Researcher: The target is a bacterial ASCH domain-containing protein: MKTIEISREWNFGQNKVLADKLKQLVLNGNKKATTGLYYERKKIPKVGDYKIILDSDEKPSCIIRCTNVEIKPFLEVDYDFIEKEGEGDKDIEEWREKHRKFFNLESDKVKVICEEFEVVSRK

The starting nanobody, numbered sequentially, is: QVQLVESGGGLVQVGGSLRLSCVVSGSVPEYIIMGWYRQAPGKRREMVADIFWGGNTFYAGSVKGRFTISRDNAKKTSYLQMNNVKPEDTGVYYCRLFSGREYWGQGTQVTVSS

Backbone model:
């Protein structure tokens, strides 16, 4: 899923197949949240920030608006948030294993940024 | 060069109405988001209203039901209709355009007097 952060710089550069899947989940309303790795000097999204999700031709596809932001320990992310992410994880352990790989974690003693959002405009 | 020019600010009595206009000069590829933001003395700039390429809108809770944003693409203009104004609406109102990058106007003062 490719996005352009309007109020501040943010790059969502992942493989194209995953990005297309995540884009479709956002567009169909199943994905309402995302998780990023926290580190000390990372720019933190704010409630009200807009992001433009690009299609595979780098054209605007939809606009989302941040509705909630929480920084918490990785091990404190609960299933209610995972359901909002809408990525089909069966339980917390599956979600954690996927994110350990995705973030390339050497330790679970990390913080994550839990961002919730809503689609405010579609093409 | 793209410039945003606000107009229509001024003094208005509590409960009154005021209409702000923002004209875009220059050329942009697409009007993705046009908006109005405001800043009271000593406070952070806050979103008042946004209008998106599809015509849908979002409002700050403090102005919902009282303010209306609209646009006229042919005139390259956005409008903020301010009704039933309150003292807390006092501030400098900035026009915003997002079209690949962000553009801001220089602001227009709105002062609500009792």

Modeller: All structures here are computed, and every effect on binding is a prediction rather than a measurement.

Researcher: What happens with aspartate in place of Asn56 in the binder's CDR2 loop and tyrosine in place of Phe98 in CDR3?

Modeller: This mutant is predicted to bind far better, and it becomes the baseline with both edits kept. The starting design has no reliable placement on the target, but this one does. Asp56 rests against the target's Ser121 and hydrogen-bonds to it, while Tyr98 grazes the target's Ile4, Ile6 and Ile52. The hydrogen bond may help anchor CDR2, though neither edit can be credited alone.

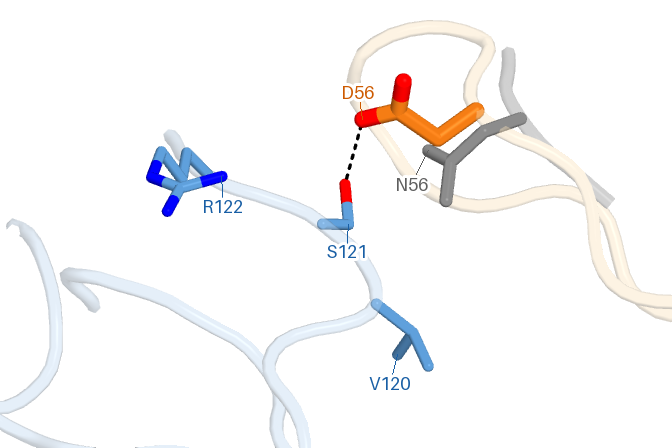
Aspartate (orange) in place of Asn56 (gray), with the target's Val120, Ser121 and Arg122 in blue. In every panel, a dashed line is a polar contact in that particular model; some don't hold up in repeat predictions, and the text doesn't count them.

Researcher: What about aspartate in place of Glu30 and serine in place of Ile32 in CDR1, with leucine in place of Phe58 in CDR2 and aspartate in place of Tyr98?

Modeller: It is predicted to bind far worse, with no dependable pose. In the baseline, Glu30 forms a salt bridge with target Lys123, Ile32 lies against target Ile52, and Phe58 against target Arg65. Polar side chains at 32 and 98 probably suit the target's isoleucines poorly.

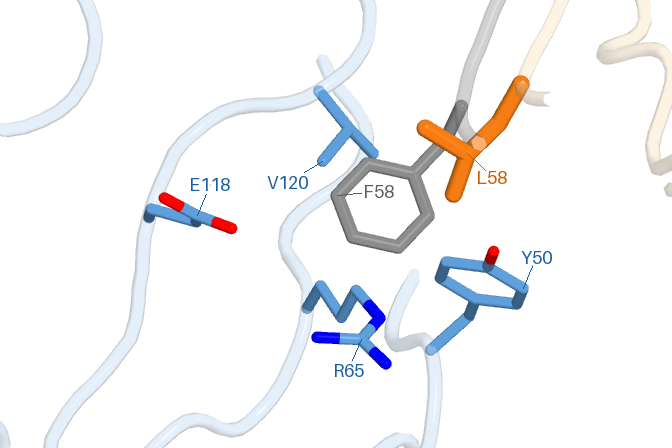
Leucine in place of Phe58, with target Tyr50, Arg65 and Val120.

Researcher: And methionine in place of Tyr31, proline in place of Ile33, lysine in place of Phe58 and phenylalanine in place of Tyr98?

Modeller: Much weaker binding is predicted, and the placement is uncertain. The baseline's Tyr31 has no lasting contact, but its CDR1 neighbor Ile33 sits against target Ile4, Tyr50 and Ile63. Proline could distort that loop, and lysine at 58 might repel target Arg65.

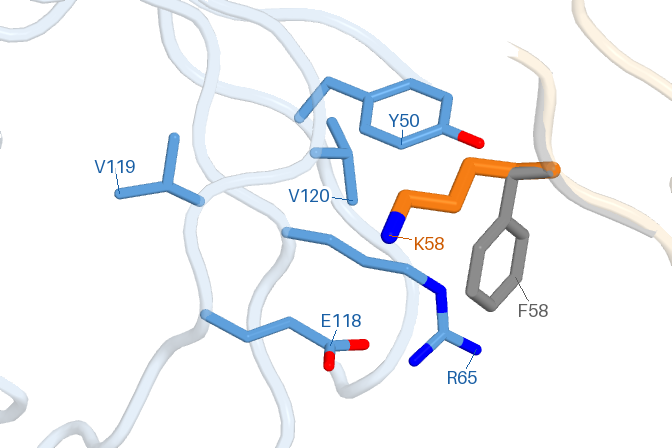
Lysine in place of Phe58, overlaid on the baseline pose with target Tyr50, Arg65 and Glu118.

Researcher: Suppose the binder has lysine in place of Ile33, tryptophan in place of Asp50, tyrosine in place of Phe58 and glycine in place of Arg96.

Modeller: That mutant is predicted to bind far worse and finds no clear pose. The baseline's Asp50, in CDR2, hydrogen-bonds to the target's Tyr50, and Arg96, in CDR3, leans on the target's Ile4. Tryptophan may crowd the first site, glycine leaves no side chain for the second, and lysine would bring charge into a hydrophobic patch.

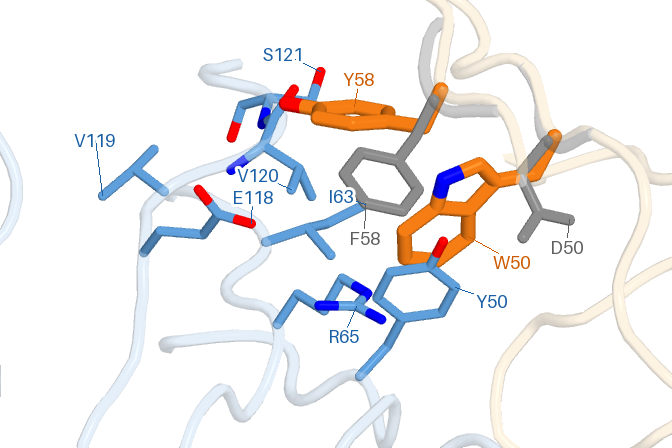
Tyrosine in place of Phe58 and tryptophan in place of Asp50, overlaid on the baseline pose with target Tyr50, Ile63 and Arg65.

Researcher: How does lysine in place of Glu30 fare alongside leucine in place of Tyr98?

Modeller: The mutant is predicted to bind more weakly. The salt bridge to target Lys123 disappears, as expected from a charge reversal, while Leu98 settles against target Thr3 and Ile4. The binder also shifts: Tyr31 reaches target Pro60, and Asp56 hydrogen-bonds to the backbone of target Arg122. However, Ile32, Ile33 and Trp53 lose target Ile52, Ile63 and Cys62, respectively, and the losses seem to outweigh the gains.

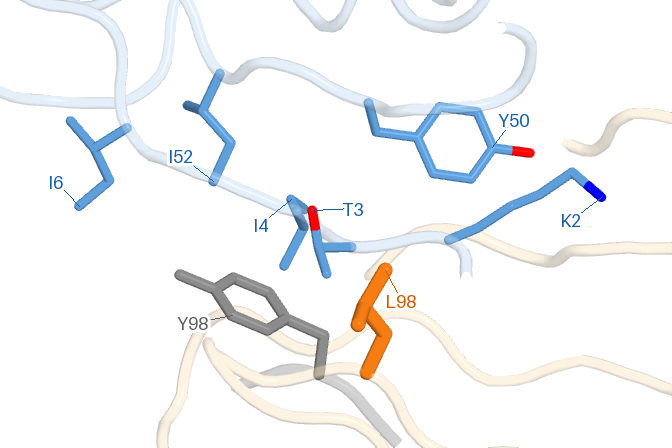
Leucine in place of Tyr98, with target Thr3, Ile4, Ile6 and Ile52.

Researcher: What of glutamine in place of Glu30, tryptophan in place of Asp50, glutamate in place of Asp56 and phenylalanine in place of Tyr98?

Modeller: The prediction is far worse binding, without a trustworthy pose. Three polar links are at risk together, those to target Lys123, Tyr50 and Ser121. Glutamine cannot form a salt bridge, tryptophan is much bulkier than aspartate, and glutamate may overreach the serine.

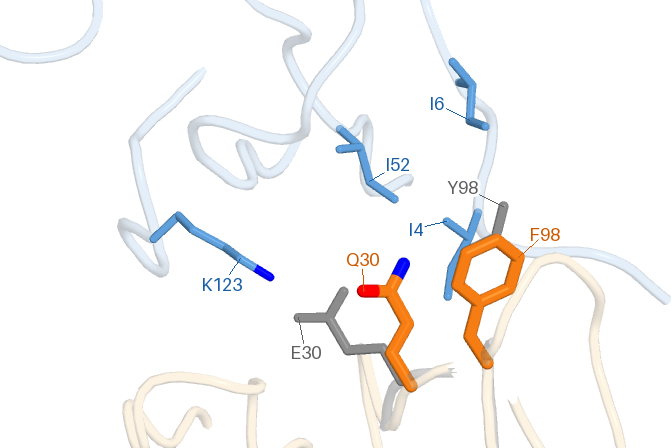
Phenylalanine in place of Tyr98 and glutamine in place of Glu30, overlaid on the baseline pose with target Ile4, Ile6, Ile52 and Lys123.

Researcher: And aspartate in place of Ile32 with phenylalanine in place of Trp53?

Modeller: This one is predicted to bind much more weakly and cannot be placed reliably. In the baseline's CDR2, Trp53 spans target Ile52, Pro60, Cys62, Ile63, Arg122 and Lys123, hydrogen-bonding to Ser121 and the Arg122 backbone. Phenylalanine's ring offers no hydrogen-bond donor, and aspartate would set a charge against target Ile52. Either edit could contribute.

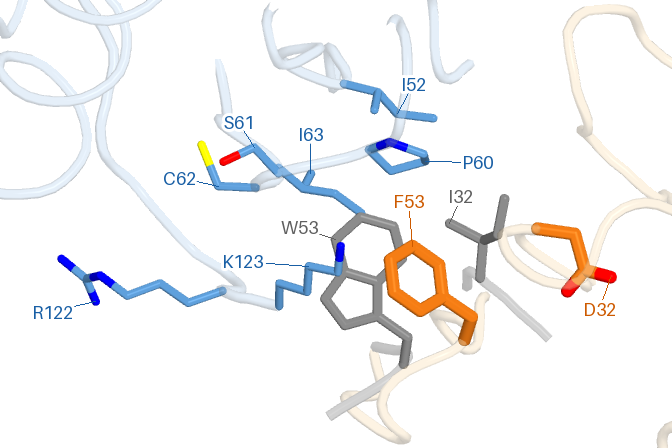
Phenylalanine in place of Trp53 and aspartate in place of Ile32, with target Ile52, Pro60 and Arg122.

Researcher: What comes of leucine in place of Ile32 and aspartate in place of Tyr98?

Modeller: Binding is predicted to be far worse. Leu32 keeps the contact with target Ile52, and Trp53 adds one with target Ser61, but Asp98 loses tyrosine's light touch on the target's isoleucines. So small a change in contacts hardly explains the drop; the cost of a charge near that hydrophobic surface might.

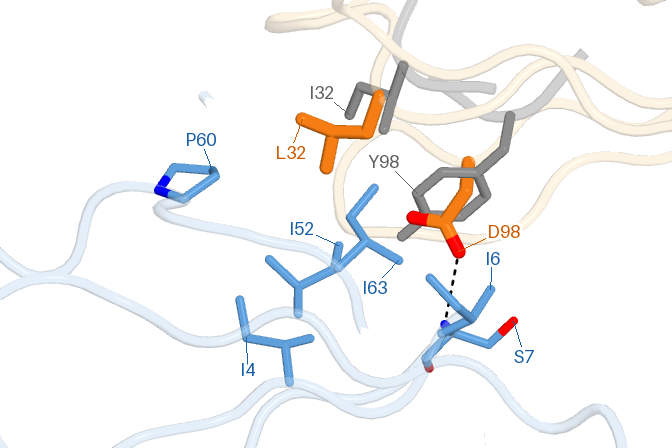
Leucine in place of Ile32 and aspartate in place of Tyr98, with target Ile4, Ile6 and Ile52.

Researcher: How about isoleucine in place of the binder's Phe52 and methionine in place of Tyr98?

Modeller: It is predicted to bind far more weakly, with no settled orientation. The baseline's Phe52, in CDR2, nestles against target Tyr50, Ile63, Val120 and Ser121. Isoleucine is hydrophobic too, but its branched shape may not cover the same surface as a flat ring.

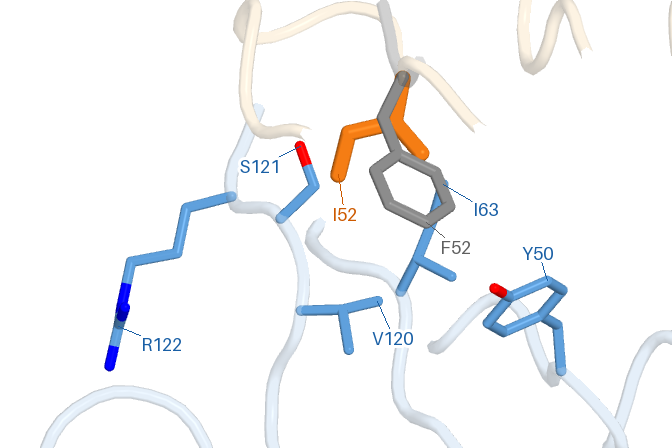
Isoleucine in place of Phe52, overlaid on the baseline pose with target Tyr50, Ile63 and Val120.

Researcher: Consider aspartate in place of Ile32 and, in CDR3, phenylalanine in place of Tyr98, leucine in place of Gly100 and isoleucine in place of Glu102.

Modeller: That combination is predicted to bind much worse, and its pose is unresolved. In the baseline, Gly100 has no stable contact and Glu102 only skims the target's first four residues. Aspartate facing target Ile52 is again a suspect, although the other edits could reshape CDR3.

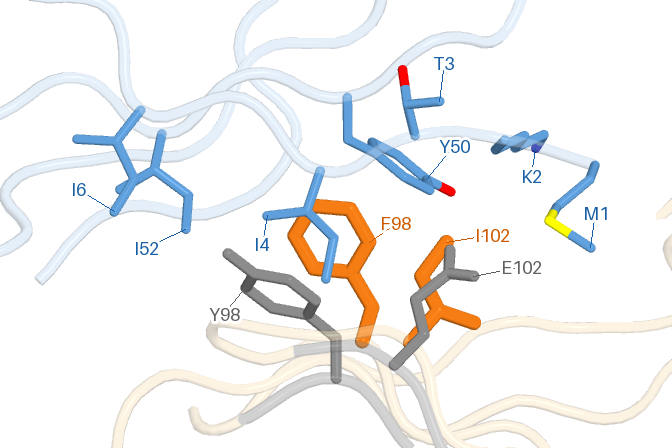
Phenylalanine in place of Tyr98 and isoleucine in place of Glu102, with target Met1, Lys2, Thr3 and Ile4.

Researcher: What happens with methionine in place of Tyr31, leucine in place of Ile33, phenylalanine in place of Trp53 and isoleucine in place of Glu102?

Modeller: Far weaker binding is predicted, with no firm placement. Ile33 and Trp53 both meet target Ile63 in the baseline, so changing them together may loosen the fit. No single edit is isolated here.

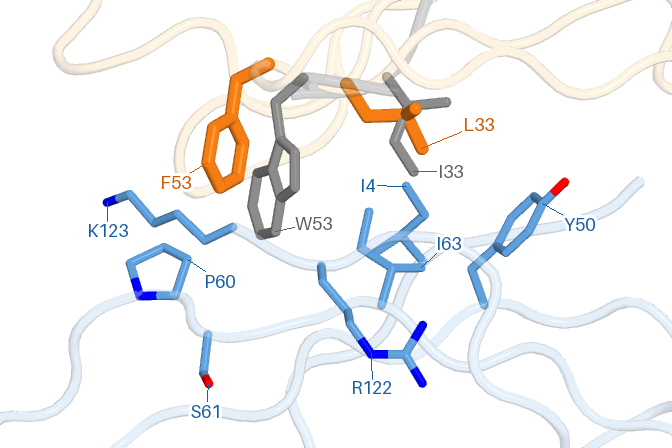
Phenylalanine in place of Trp53 and leucine in place of Ile33, with target Tyr50, Pro60 and Ile63.

Researcher: And arginine in place of Phe52 with glycine in place of Tyr98?

Modeller: The mutant is predicted to bind far worse and lacks a convincing pose. Arginine would put a charge where the ring meets target Ile63 and Val120. Glycine removes the side chain beside the target's Ile4 and Ile6, and may make CDR3 floppier.

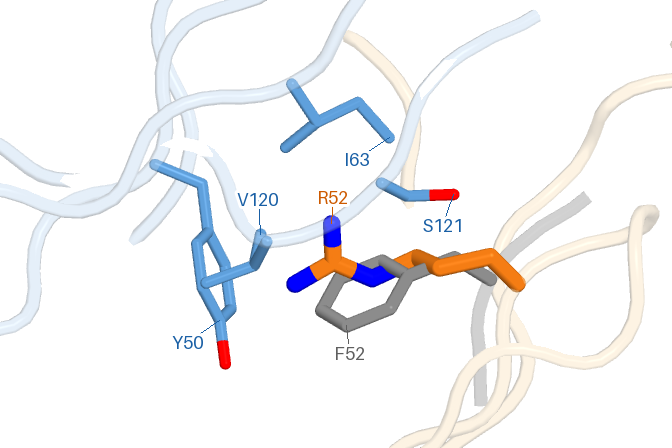
Arginine in place of Phe52, overlaid on the baseline pose with target Tyr50, Ile63 and Val120.

Researcher: What about aspartate in place of Ile32, tryptophan in place of Ile33, valine in place of Asp56 and glutamine in place of Glu102?

Modeller: It is predicted to bind much more weakly, and where it would sit is unclear. The two isoleucines that cover target Ile52 and Ile63 give way to a charge and a possibly oversized ring. Valine's side chain also cannot hydrogen-bond to target Ser121.

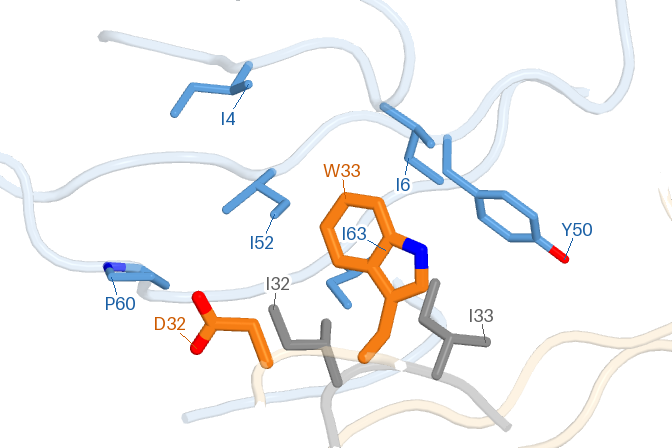
Tryptophan in place of Ile33 and aspartate in place of Ile32, with target Ile4, Tyr50, Ile52 and Ile63.

Researcher: Suppose it has methionine in place of Phe52, glutamate in place of Trp53, tyrosine in place of Phe58 and isoleucine in place of Tyr98.

Modeller: Then it is predicted to bind far worse, with no reliable arrangement. Both adjacent CDR2 rings are gone, which plausibly removes much of the packing around target Ile63. Glutamate seems a poor match for that largely nonpolar spot.

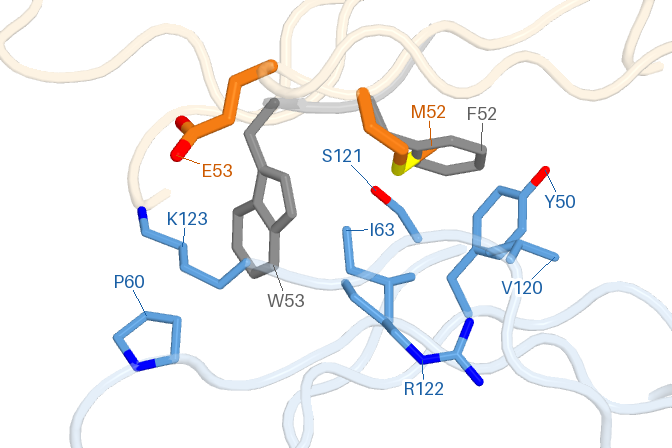
Glutamate in place of Trp53 and methionine in place of Phe52, overlaid on the baseline pose with target Tyr50, Pro60 and Ile63.

Researcher: How do glutamine in place of Phe52 and serine in place of Gly54 fare?

Modeller: Predicted binding is much worse, and no clear pose emerges. The baseline's Gly54 just brushes target Ser121, and serine might strain that part of CDR2. Every mutant replacing Phe52 fares poorly, suggesting that its ring matters, though other edits always accompany the change.

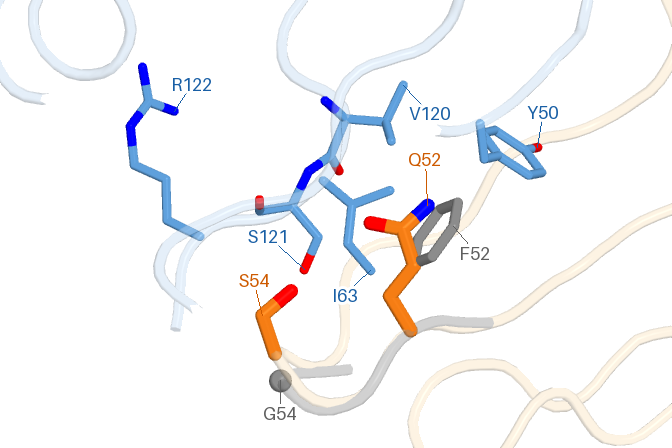
Glutamine in place of Phe52 and serine in place of Gly54, overlaid on the baseline pose with target Tyr50, Val120 and Ser121.

Researcher: What of leucine in place of Ile33 with methionine in place of Tyr98?

Modeller: This mutant is predicted to bind worse. Met98 presses more fully on target Ile4 and Ile6 than tyrosine does, but Leu33 keeps only target Tyr50, losing Ile4 and Ile63. Isoleucine's branching may fit this patch better.

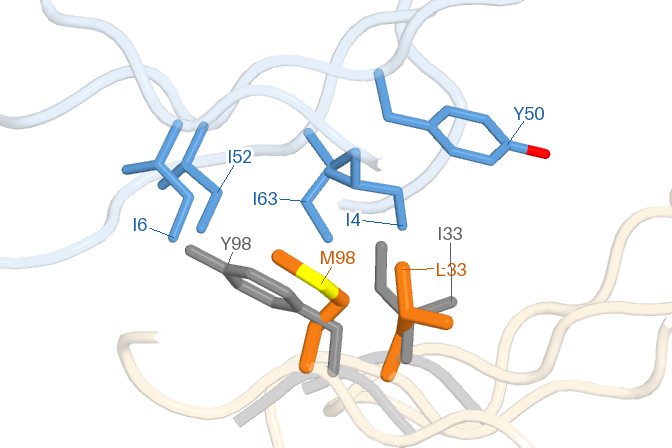
Leucine in place of Ile33 and methionine in place of Tyr98, with target Ile4, Ile6, Tyr50 and Ile63.

Researcher: And phenylalanine in place of Trp53, tyrosine in place of Gly55, valine in place of Phe58 and aspartate in place of Gly100?

Modeller: It is predicted to bind more tightly, and all four edits enter the baseline. Phe53 loses tryptophan's hydrogen bonds and its contact with target Ile52, yet covers target Pro60, Cys62, Ile63 and Ser121 through Lys123. Val58 only grazes target Tyr50, Arg65 and Val120. Where the glycines have no steady contact, Tyr55 brushes target Ser121 and Asp100 brushes target Arg8, perhaps with some charge attraction.

Elsewhere, Ile33 gains target Ile6, and framework residues Tyr37 and Met47 gain target Thr3 and Ile4, respectively, while Arg96 stops packing against Ile4. No one edit earns the credit, but phenylalanine at 53 is evidently tolerated, so its earlier results may reflect the accompanying edits.

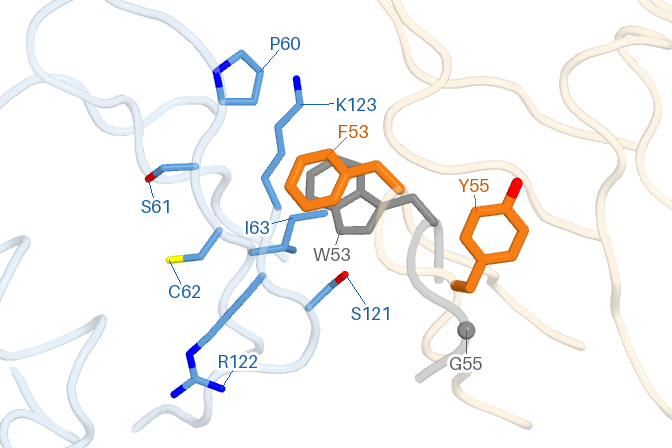
Phenylalanine in place of Trp53 and tyrosine in place of Gly55, with target Pro60, Cys62, Ile63 and Ser121.

Researcher: Which design is best overall?

Modeller: That latest baseline, carrying Phe53, Tyr55, Asp56, Val58, Tyr98 and Asp100. It is predicted to bind far better than the start, with moderate confidence in its interface: QVQLVESGGGLVQVGGSLRLSCVVSGSVPEYIIMGWYRQAPGKRREMVADIFFGYDTVYAGSVKGRFTISRDNAKKTSYLQMNNVKPEDTGVYYCRLYSDREYWGQGTQVTVSS

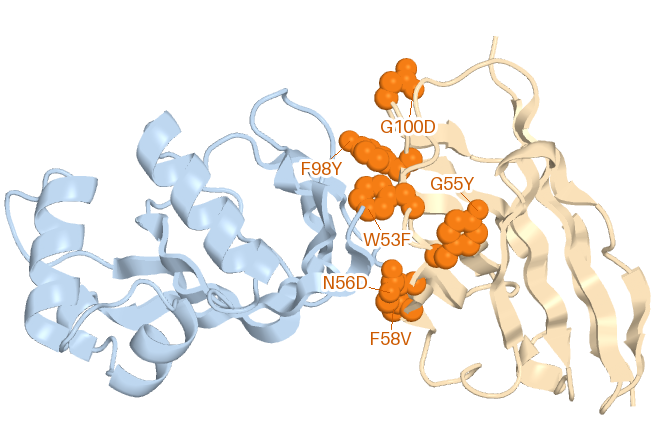
The final complex, with the target pale blue, the binder pale orange and side chains that differ from the start as orange spheres.

Researcher: What does this target want from a binder?

Modeller: The predictions favor a hydrophobic center, with the binder's Ile32, Ile33 and aromatic rings at 52 and 53 covering the target's strand residues Ile6, Tyr50, Ile52, Ile63 and Val120, plus Pro60 in a loop. Around it they favor polar partners: Glu30 for target Lys123, Asp50 for target Tyr50, and Asp56 and the Gly54 backbone for target Ser121. In the final model, Tyr98 both lies on target Ile6 and Ile52 and hydrogen-bonds to target Arg8, while Tyr37 and Arg96 hydrogen-bond to the backbone of target Ile4.

The predictions disfavor charge at binder positions 32, 33 and 98, reshaping Ile33, losing the ring at 52 or 53, and replacing the acidic residues at 30, 50 and 56. Because the edits come in groups, each of these preferences remains an inference.